A binder for this site has to cover a largely nonpolar helical surface while accommodating the charged side chains and exposed backbone groups around it. The target is a DNA primase/nucleoside triphosphatase C-terminal domain-containing protein from Micrococcaceae, and the binder is a 68-residue, three-helix minibinder. All structures and binding outcomes here are computer predictions rather than measurements.

Target sequence: MPTSHITQFLLEATIPDQTQEPLGSDCLYGLYTSWCILHRISPLEARHFRDALQHHGVEPGKNRRRIAGPAAADYIISSYPPFSSNTL

Starting binder: QKMSDAEAKRKLAEIKRARAEMYAELAGLEIGSPEYIETYRRRSDELAELIGPTANWLLRWIRRKRAQ

Folding the sequences together gives this model.
Amino acid sequence: MPTSHITQFLLEATIPDQTQEPLGSDCLYGLYTSWCILHRISPLEARHFRDALQHHGVEPGKNRRRIAGPAAADYIISSYPPFSSNTL
Amino acid sequence: QKMSDAEAKRKLAEIKRARAEMYAELAGLEIGSPEYIETYRRRSDELAELIGPTANWLLRWIRRKRAQ
């Protein structure tokens, strides 16, 4: 069955936080792919990732979490385009 | 509290610096060594604290900029 890399992803890249709005599916997958790049892992396809998350009890839109760690930093940085309104 | 473009950019710069410092320290260590693992965990915790509760509004700010 699926490897424990999903467990490691959740432990390293997210923190449960009841004060935060739940993370959406696009955010979780983007964070996951950033984490996979960091660890040189080929990411699961989005639908398989979603199924793996559900197996771990994490449903997008229900579990309150915030993003964390170097994967979160990479995800935030890669999400910000270098062509903001005043740059290329 | 509302965050200005300047505050968001400053936070992003802080995150970039912290990430760069983490990877620079790790580059001097053997992958998988006890020192590497310890540094990775310590720096990851520092990044998590720096990003903290600001992550969601920062991501919303970024999405707003991408839509413009």
């Amino acid at each position: 069955m699926p490897t424990s890399h999903i467990t490691q992803f959740l432990l390293e890249a997210t923190i449960p936080d009841q004060t935060q709005e739940p993370l959406g599916s696009d955010c979780l997958y983007g964070l996951y792919t950033s984490w996979c790049i960091l660890h040189r892992i080929s990411p699961l396809e989005a639908r398989h990732f979603r199924d793996a998350l559900q197996h771990h009890g994490v449903e997008p839109g229900k579990n309150r979490r915030r993003i964390a760690g170097p994967a979160a930093a990479d995800y935030i940085i890669s999400s910000y385009p270098p062509f903001s309104s005043n740059t290329l | 509290q509302k965050m200005s473009d300047a505050e968001a950019k400053r936070k992003l710069a802080e995150i970039k610096r912290a990430r760069a410092e983490m990877y620079a320290e790790l580059a001097g260590l053997e992958i998988g060594s006890p020192e590497y693992i310890e540094t990775y965990r310590r720096r990851s915790d520092e990044l998590a604290e720096l990003i903290g509760p600001t992550a969601n509004w920062l991501l919303r700010w970024i999405r707003r900029k991408r839509a413009q």

Each mutant is compared with the reference, the best binder so far. Residues written as a letter and number, such as P70, are the target's unless labelled otherwise; "position" always refers to the binder.

Q: What happens to binding with R to S at position 19, Y to D at 23 and Y to F at 40?

A: It likely drops sharply. Serine gives up the arginine's salt bridge to target D74, aspartate leaves L38 and P70, and phenylalanine lacks the hydroxyl that bonds to H39. Their separate costs are unknown.

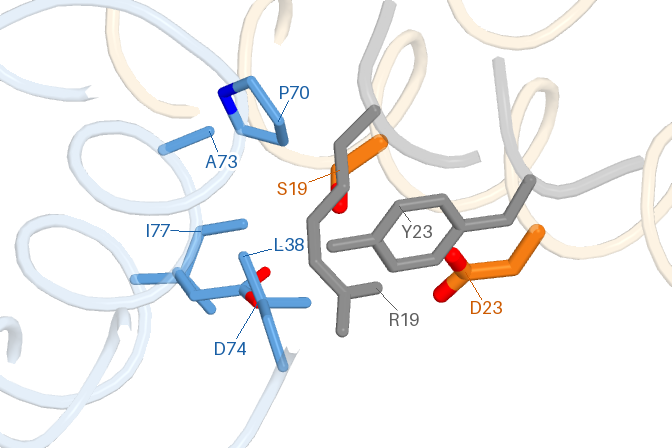
R to S at position 19 and Y to D at 23 near target L38, P70 and D74, with old side chains gray, new ones orange and target residues blue. The close-ups each come from a single predicted structure, whose polar contacts are dashed; the text follows the consensus of the predictions, so the two can differ.

Q: Is affinity likely to rise or fall with R to A at position 19, Y to M at 40 and K to V at 65?

A: It likely falls steeply. No reliable bound arrangement emerges, so the new contacts are unknown. Removing the partners of target D74 and H39 is a plausible cause.

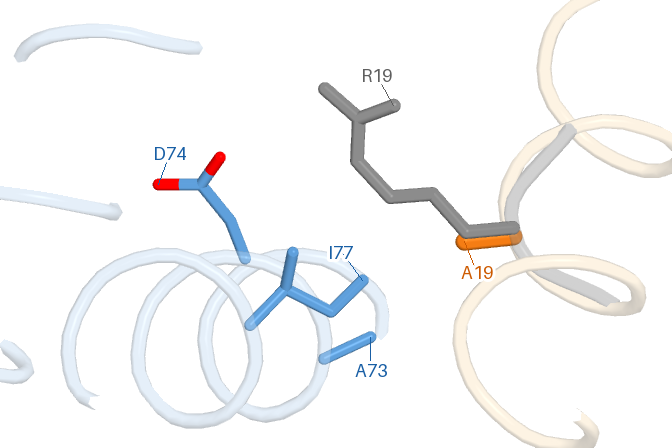
R to A at position 19, with target A73, D74 and I77.

Q: True or false: a mutant with I to V at position 31, L to M at 47 and G to P at 52 binds about as well as the reference?

A: False; predicted binding is far worse. Leucine on the second helix covers target G69, P70 and A73, whereas methionine keeps only A73. Positions 22 and 23 also leave P70, and proline may strain the binder's loop.

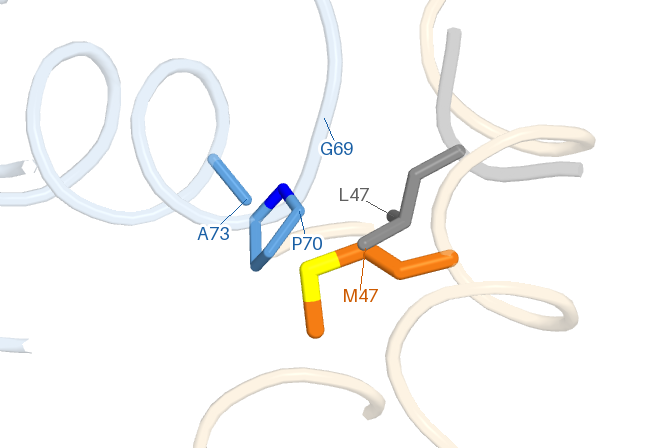
L to M at position 47, with target G69, P70 and A73.

Q: Does combining Y to V at position 40, L to M at 58 and I to W at 62 hurt binding?

A: Yes, predicted binding suffers badly. The original residues meet target H39, P70, I76, S79 and Y80, but the mutant cannot be placed with confidence. Valine cannot supply the hydrogen bond to H39, and tryptophan may be too bulky.

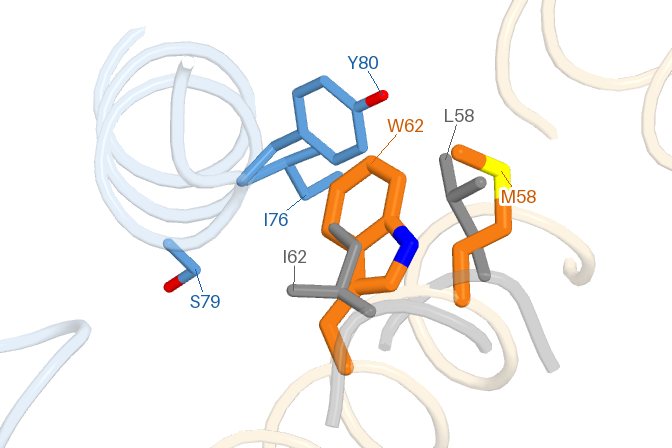
I to W at position 62 and L to M at 58, overlaid on the reference pose beside target I76, S79 and Y80.

Q: Is R to F at position 19 with M to S at 22 an upgrade or a downgrade?

A: A large predicted downgrade. Phenylalanine spreads over target L38, P70, A73, D74 and I77 but offers D74 no polar partner. Serine loses the methionine's contact with P70, so either substitution could be responsible.

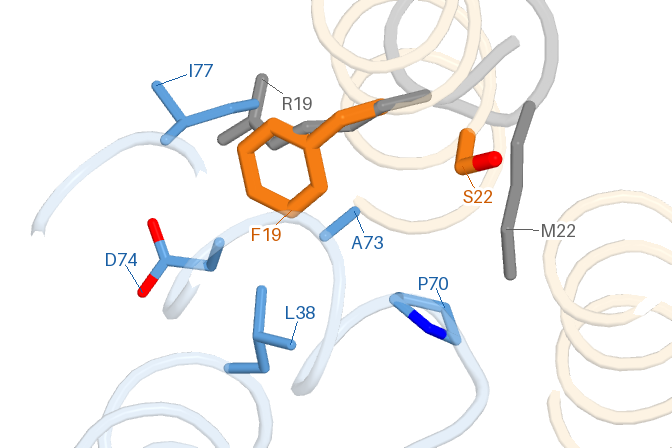
R to F at position 19 and M to S at 22, with target L38, P70 and D74.

Q: How does binding respond to K to S at position 9, L to V at 12 and R to H at 60?

A: It likely goes down. Serine adds a hydrogen bond to target Y80, but the shorter valine loses I77, and histidine drops a faint contact with E21. The new bond may do little more than replace one to water.

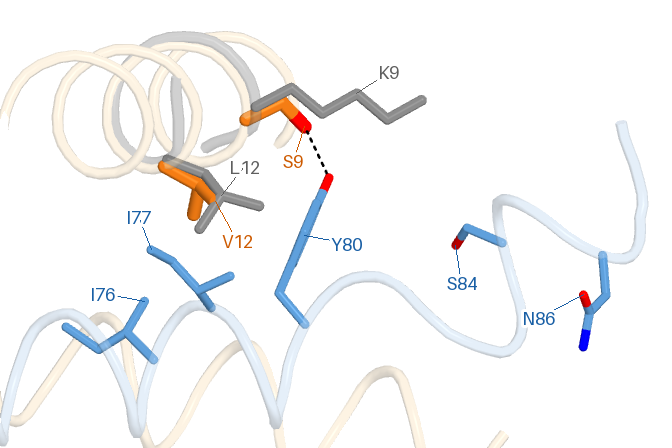
L to V at position 12 and K to S at 9, with target I76, I77 and Y80.

Q: Would K to W at position 9 with I to F at 62 gain or lose affinity?

A: It likely loses affinity. Both rings rest against target Y80, but position 62 trades S79 for I76, while position 58 loses I76. Phenylalanine may be displacing its neighbour on the third helix.

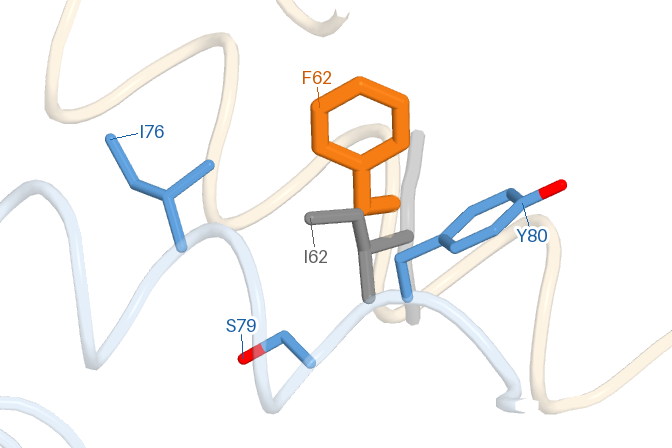
I to F at position 62, with target I76, S79 and Y80.

Q: True or false: R to L at position 19, M to F at 22 and A to I at 55 leave binding about equal to the reference?

A: False; the mutant is expected to bind worse. All three new side chains find nonpolar contacts, but leucine lies against target D74 without the salt bridge. Covering a carboxylate without a polar partner may outweigh the added packing.

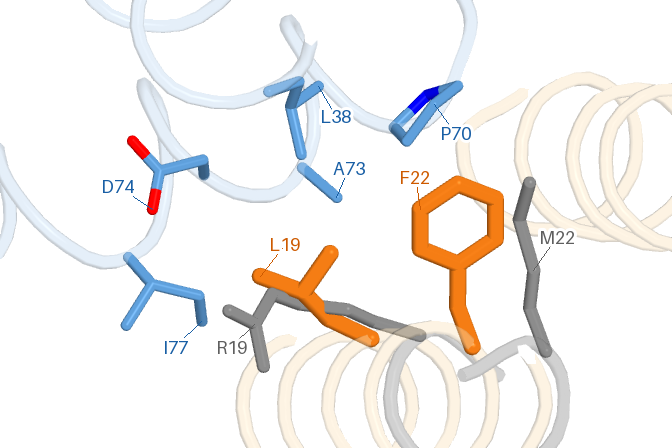
R to L at position 19 and M to F at 22, with target P70, A73 and D74.

Q: Does K to Y at position 16 with R to V at 63 hurt binding?

A: No, predicted binding is essentially unchanged, and the reference stays. Tyrosine keeps target I77 and adds F83, while valine drops glancing contacts with C27 and Y75. These effects may be small or may cancel.

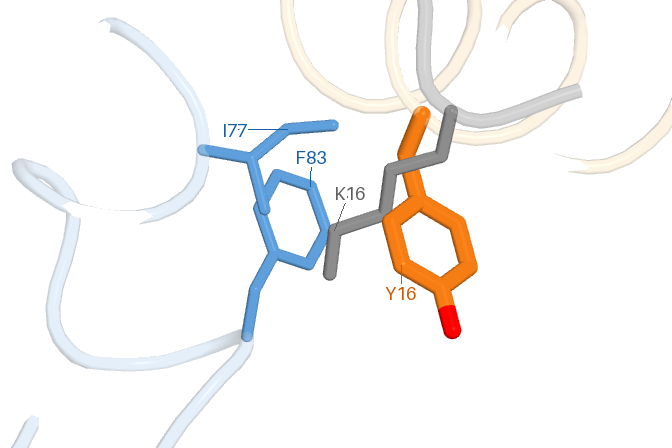
K to Y at position 16, with target I77 and F83.

Q: Is R to Y at position 19 with A to S at 48 an upgrade or a downgrade?

A: A predicted upgrade, and both substitutions enter the reference. Tyrosine replaces the salt bridge to target D74 with a hydrogen bond and extends the packing to P70 and I77. Serine trades alanine's contact with A68 for a hydrogen bond to the G69 backbone. Either may help, since both pair a polar group within nonpolar surroundings.

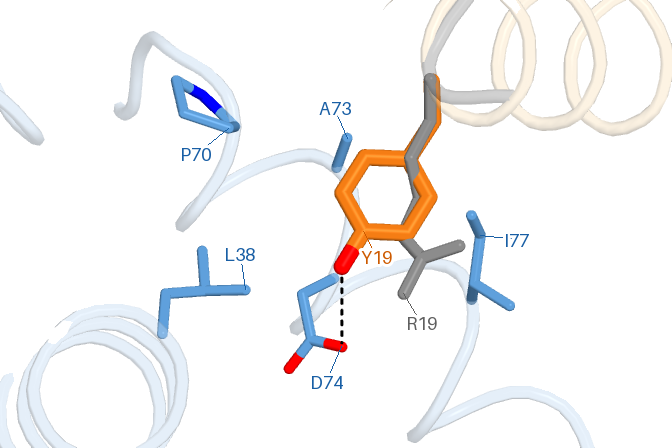
R to Y at position 19, with target P70, A73, D74 and I77.

Q: What happens to binding with M to I at position 22 and L to G at 58?

A: It likely goes far down. Isoleucine only grazes target P70, and glycine abandons I76 and may loosen the third helix. The binder shifts, losing the hydrogen bond from position 40 to H39.

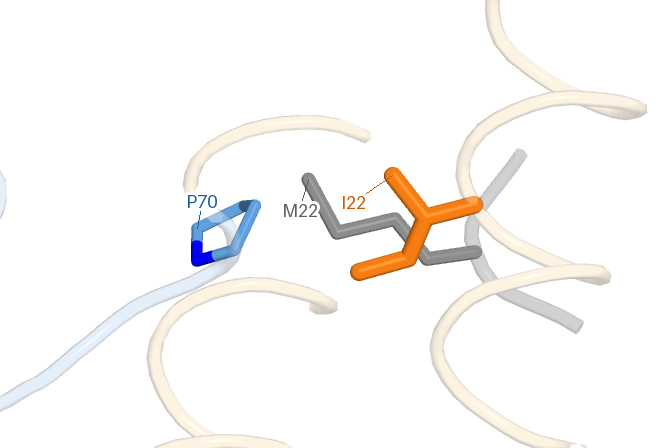
M to I at position 22, with target P70.

Q: Is affinity gained or lost with Y to R at position 19, N to G at 56 and L to F at 59?

A: It is likely lost. Arginine restores the salt bridge to target D74 but surrenders P70 and I77. Glycine drops faint contacts with Q20 and E21, while phenylalanine adds I67. The result fits a preference for tyrosine at position 19 without isolating it.

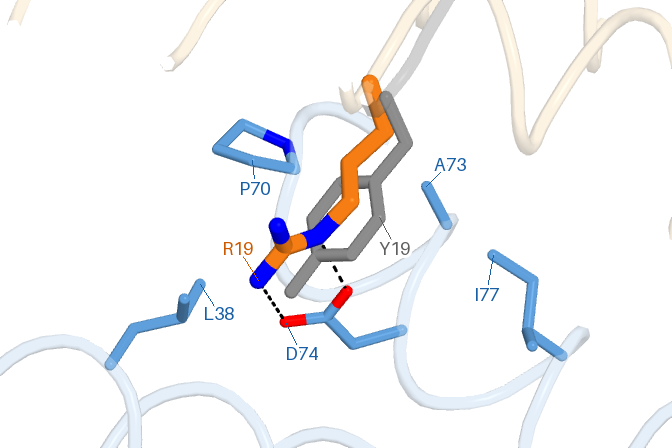
Y to R at position 19, with target P70, D74 and I77.

Q: True or false: a mutant with L to I at position 12, I to L at 51 and P to D at 53 roughly matches the reference?

A: False; it is predicted to bind better and becomes the reference. Aspartate's backbone hydrogen-bonds to target Q20, which proline only brushes. Position 51 moves from A72, A73 and I76 to A68, and position 12 loses I77. Positions 19 and 23 gain L38, so the benefit may lie in overall seating.

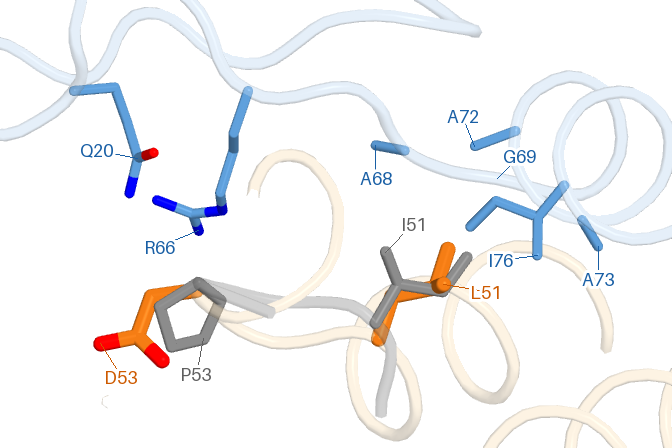
I to L at position 51 and P to D at 53, with target Q20, A68, A72 and I76.

Q: Do I to E at position 31, A to W at 55 and I to V at 62 hurt binding?

A: No, modelled binding holds about level, and the reference stays. Glutamate forms a salt bridge with target R40, and tryptophan reaches beyond I67 to A72, A73 and I76. Valine loses I76 and position 51 loses A68, perhaps offsetting those gains.

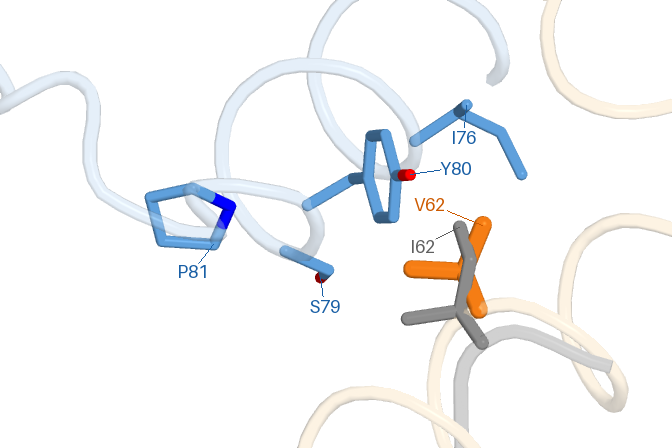
I to V at position 62, with target I76, S79 and Y80.

Q: Are Y to D at position 23, A to G at 55 and K to V at 65 together an upgrade or a downgrade?

A: A predicted upgrade, and all three carry forward. Aspartate leaves target L38, glycine eases off I67 and valine just reaches Y80. Elsewhere, position 12 gains I76 and position 56 bonds to Q20, but position 19 loses its hydrogen bond to D74. These contacts do not clearly explain the gain.

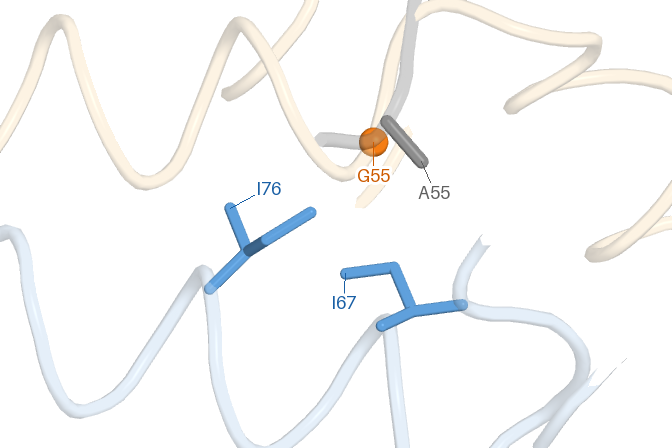
A to G at position 55, with target I67 and I76.

Q: How does binding respond to L to M at position 51, G to L at 55 and R to M at 63?

A: It likely falls sharply. Position 51 moves from target A68 to A73, position 63 settles on Y75, and the new leucine contacts I67, A68, A72 and I76. Hydrogen bonds from positions 48, 52 and 53 to G69, R66 and Q20 disappear, suggesting that repacking dislodges the binder's loop. Bulk alone is a doubtful cause, since an earlier mutant tolerates tryptophan at position 55.

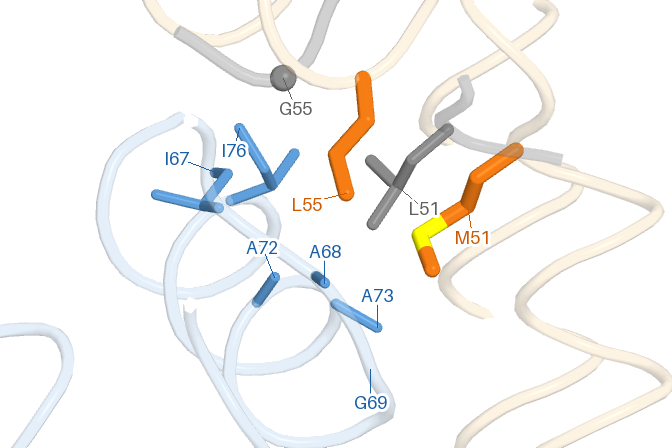
G to L at position 55 and L to M at 51, with target I67, A68, A73 and I76.

Q: Would I to Y at position 31, N to E at 56 and R to E at 66 gain or lose affinity?

A: Likely neither; affinity probably holds, and the reference stays. The glutamates give up hydrogen bonds to target Q20 and the backbones of R65, I67 and S79, though position 56 picks up L23. Tyrosine bonds to the H39 backbone and lies against R40, which may compensate.

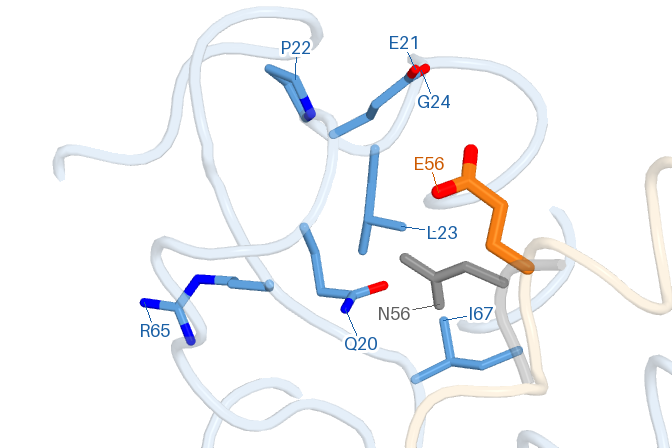
N to E at position 56, with target Q20, L23, R65 and I67.

The best design overall carries binder residues I12, Y19, D23, S48, L51, D53, G55 and V65. It is predicted to bind far better than the start, with a confidently modelled interface.

Final binder: QKMSDAEAKRKIAEIKRAYAEMDAELAGLEIGSPEYIETYRRRSDELSELLGDTGNWLLRWIRRVRAQ

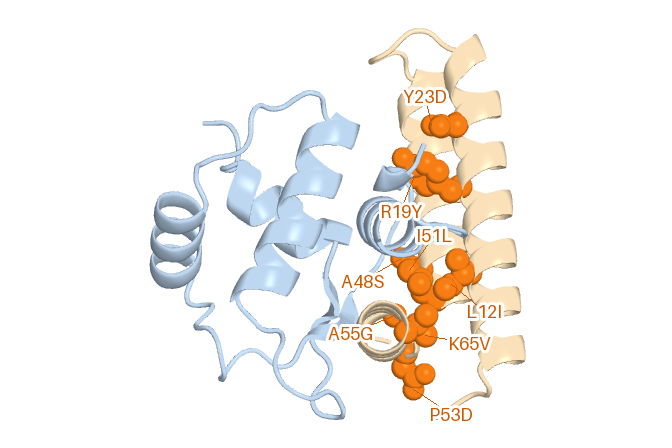
The final complex, with the target pale blue, the binder pale orange and side chains that differ from the start as orange spheres.

The predictions favor nonpolar cover over target P70, A73, I76, I77 and Y80. It comes from aliphatic side chains at binder positions 12, 15, 22, 47, 58, 59 and 62, with tryptophan at 61. Tyrosine appears to suit position 19, combining a broad ring with a polar tip near D74, and position 40, where it bonds to E12 and H39. Serine at position 48, the loop backbone at 52 and 53, and asparagine at 56 supply hydrogen bonds to target Q20 and the backbone from R65 to G69, although the asparagine can be replaced in at least one combination.

The predictions disfavor mutants with a small or purely nonpolar residue at position 19, without tyrosine at 40, with reduced packing at 22, 47 or 58, with a large ring at 62, or with broken hydrogen bonds around the loop. Because the substitutions come in groups, each preference is an inference, and added contacts alone do not ensure better predicted binding.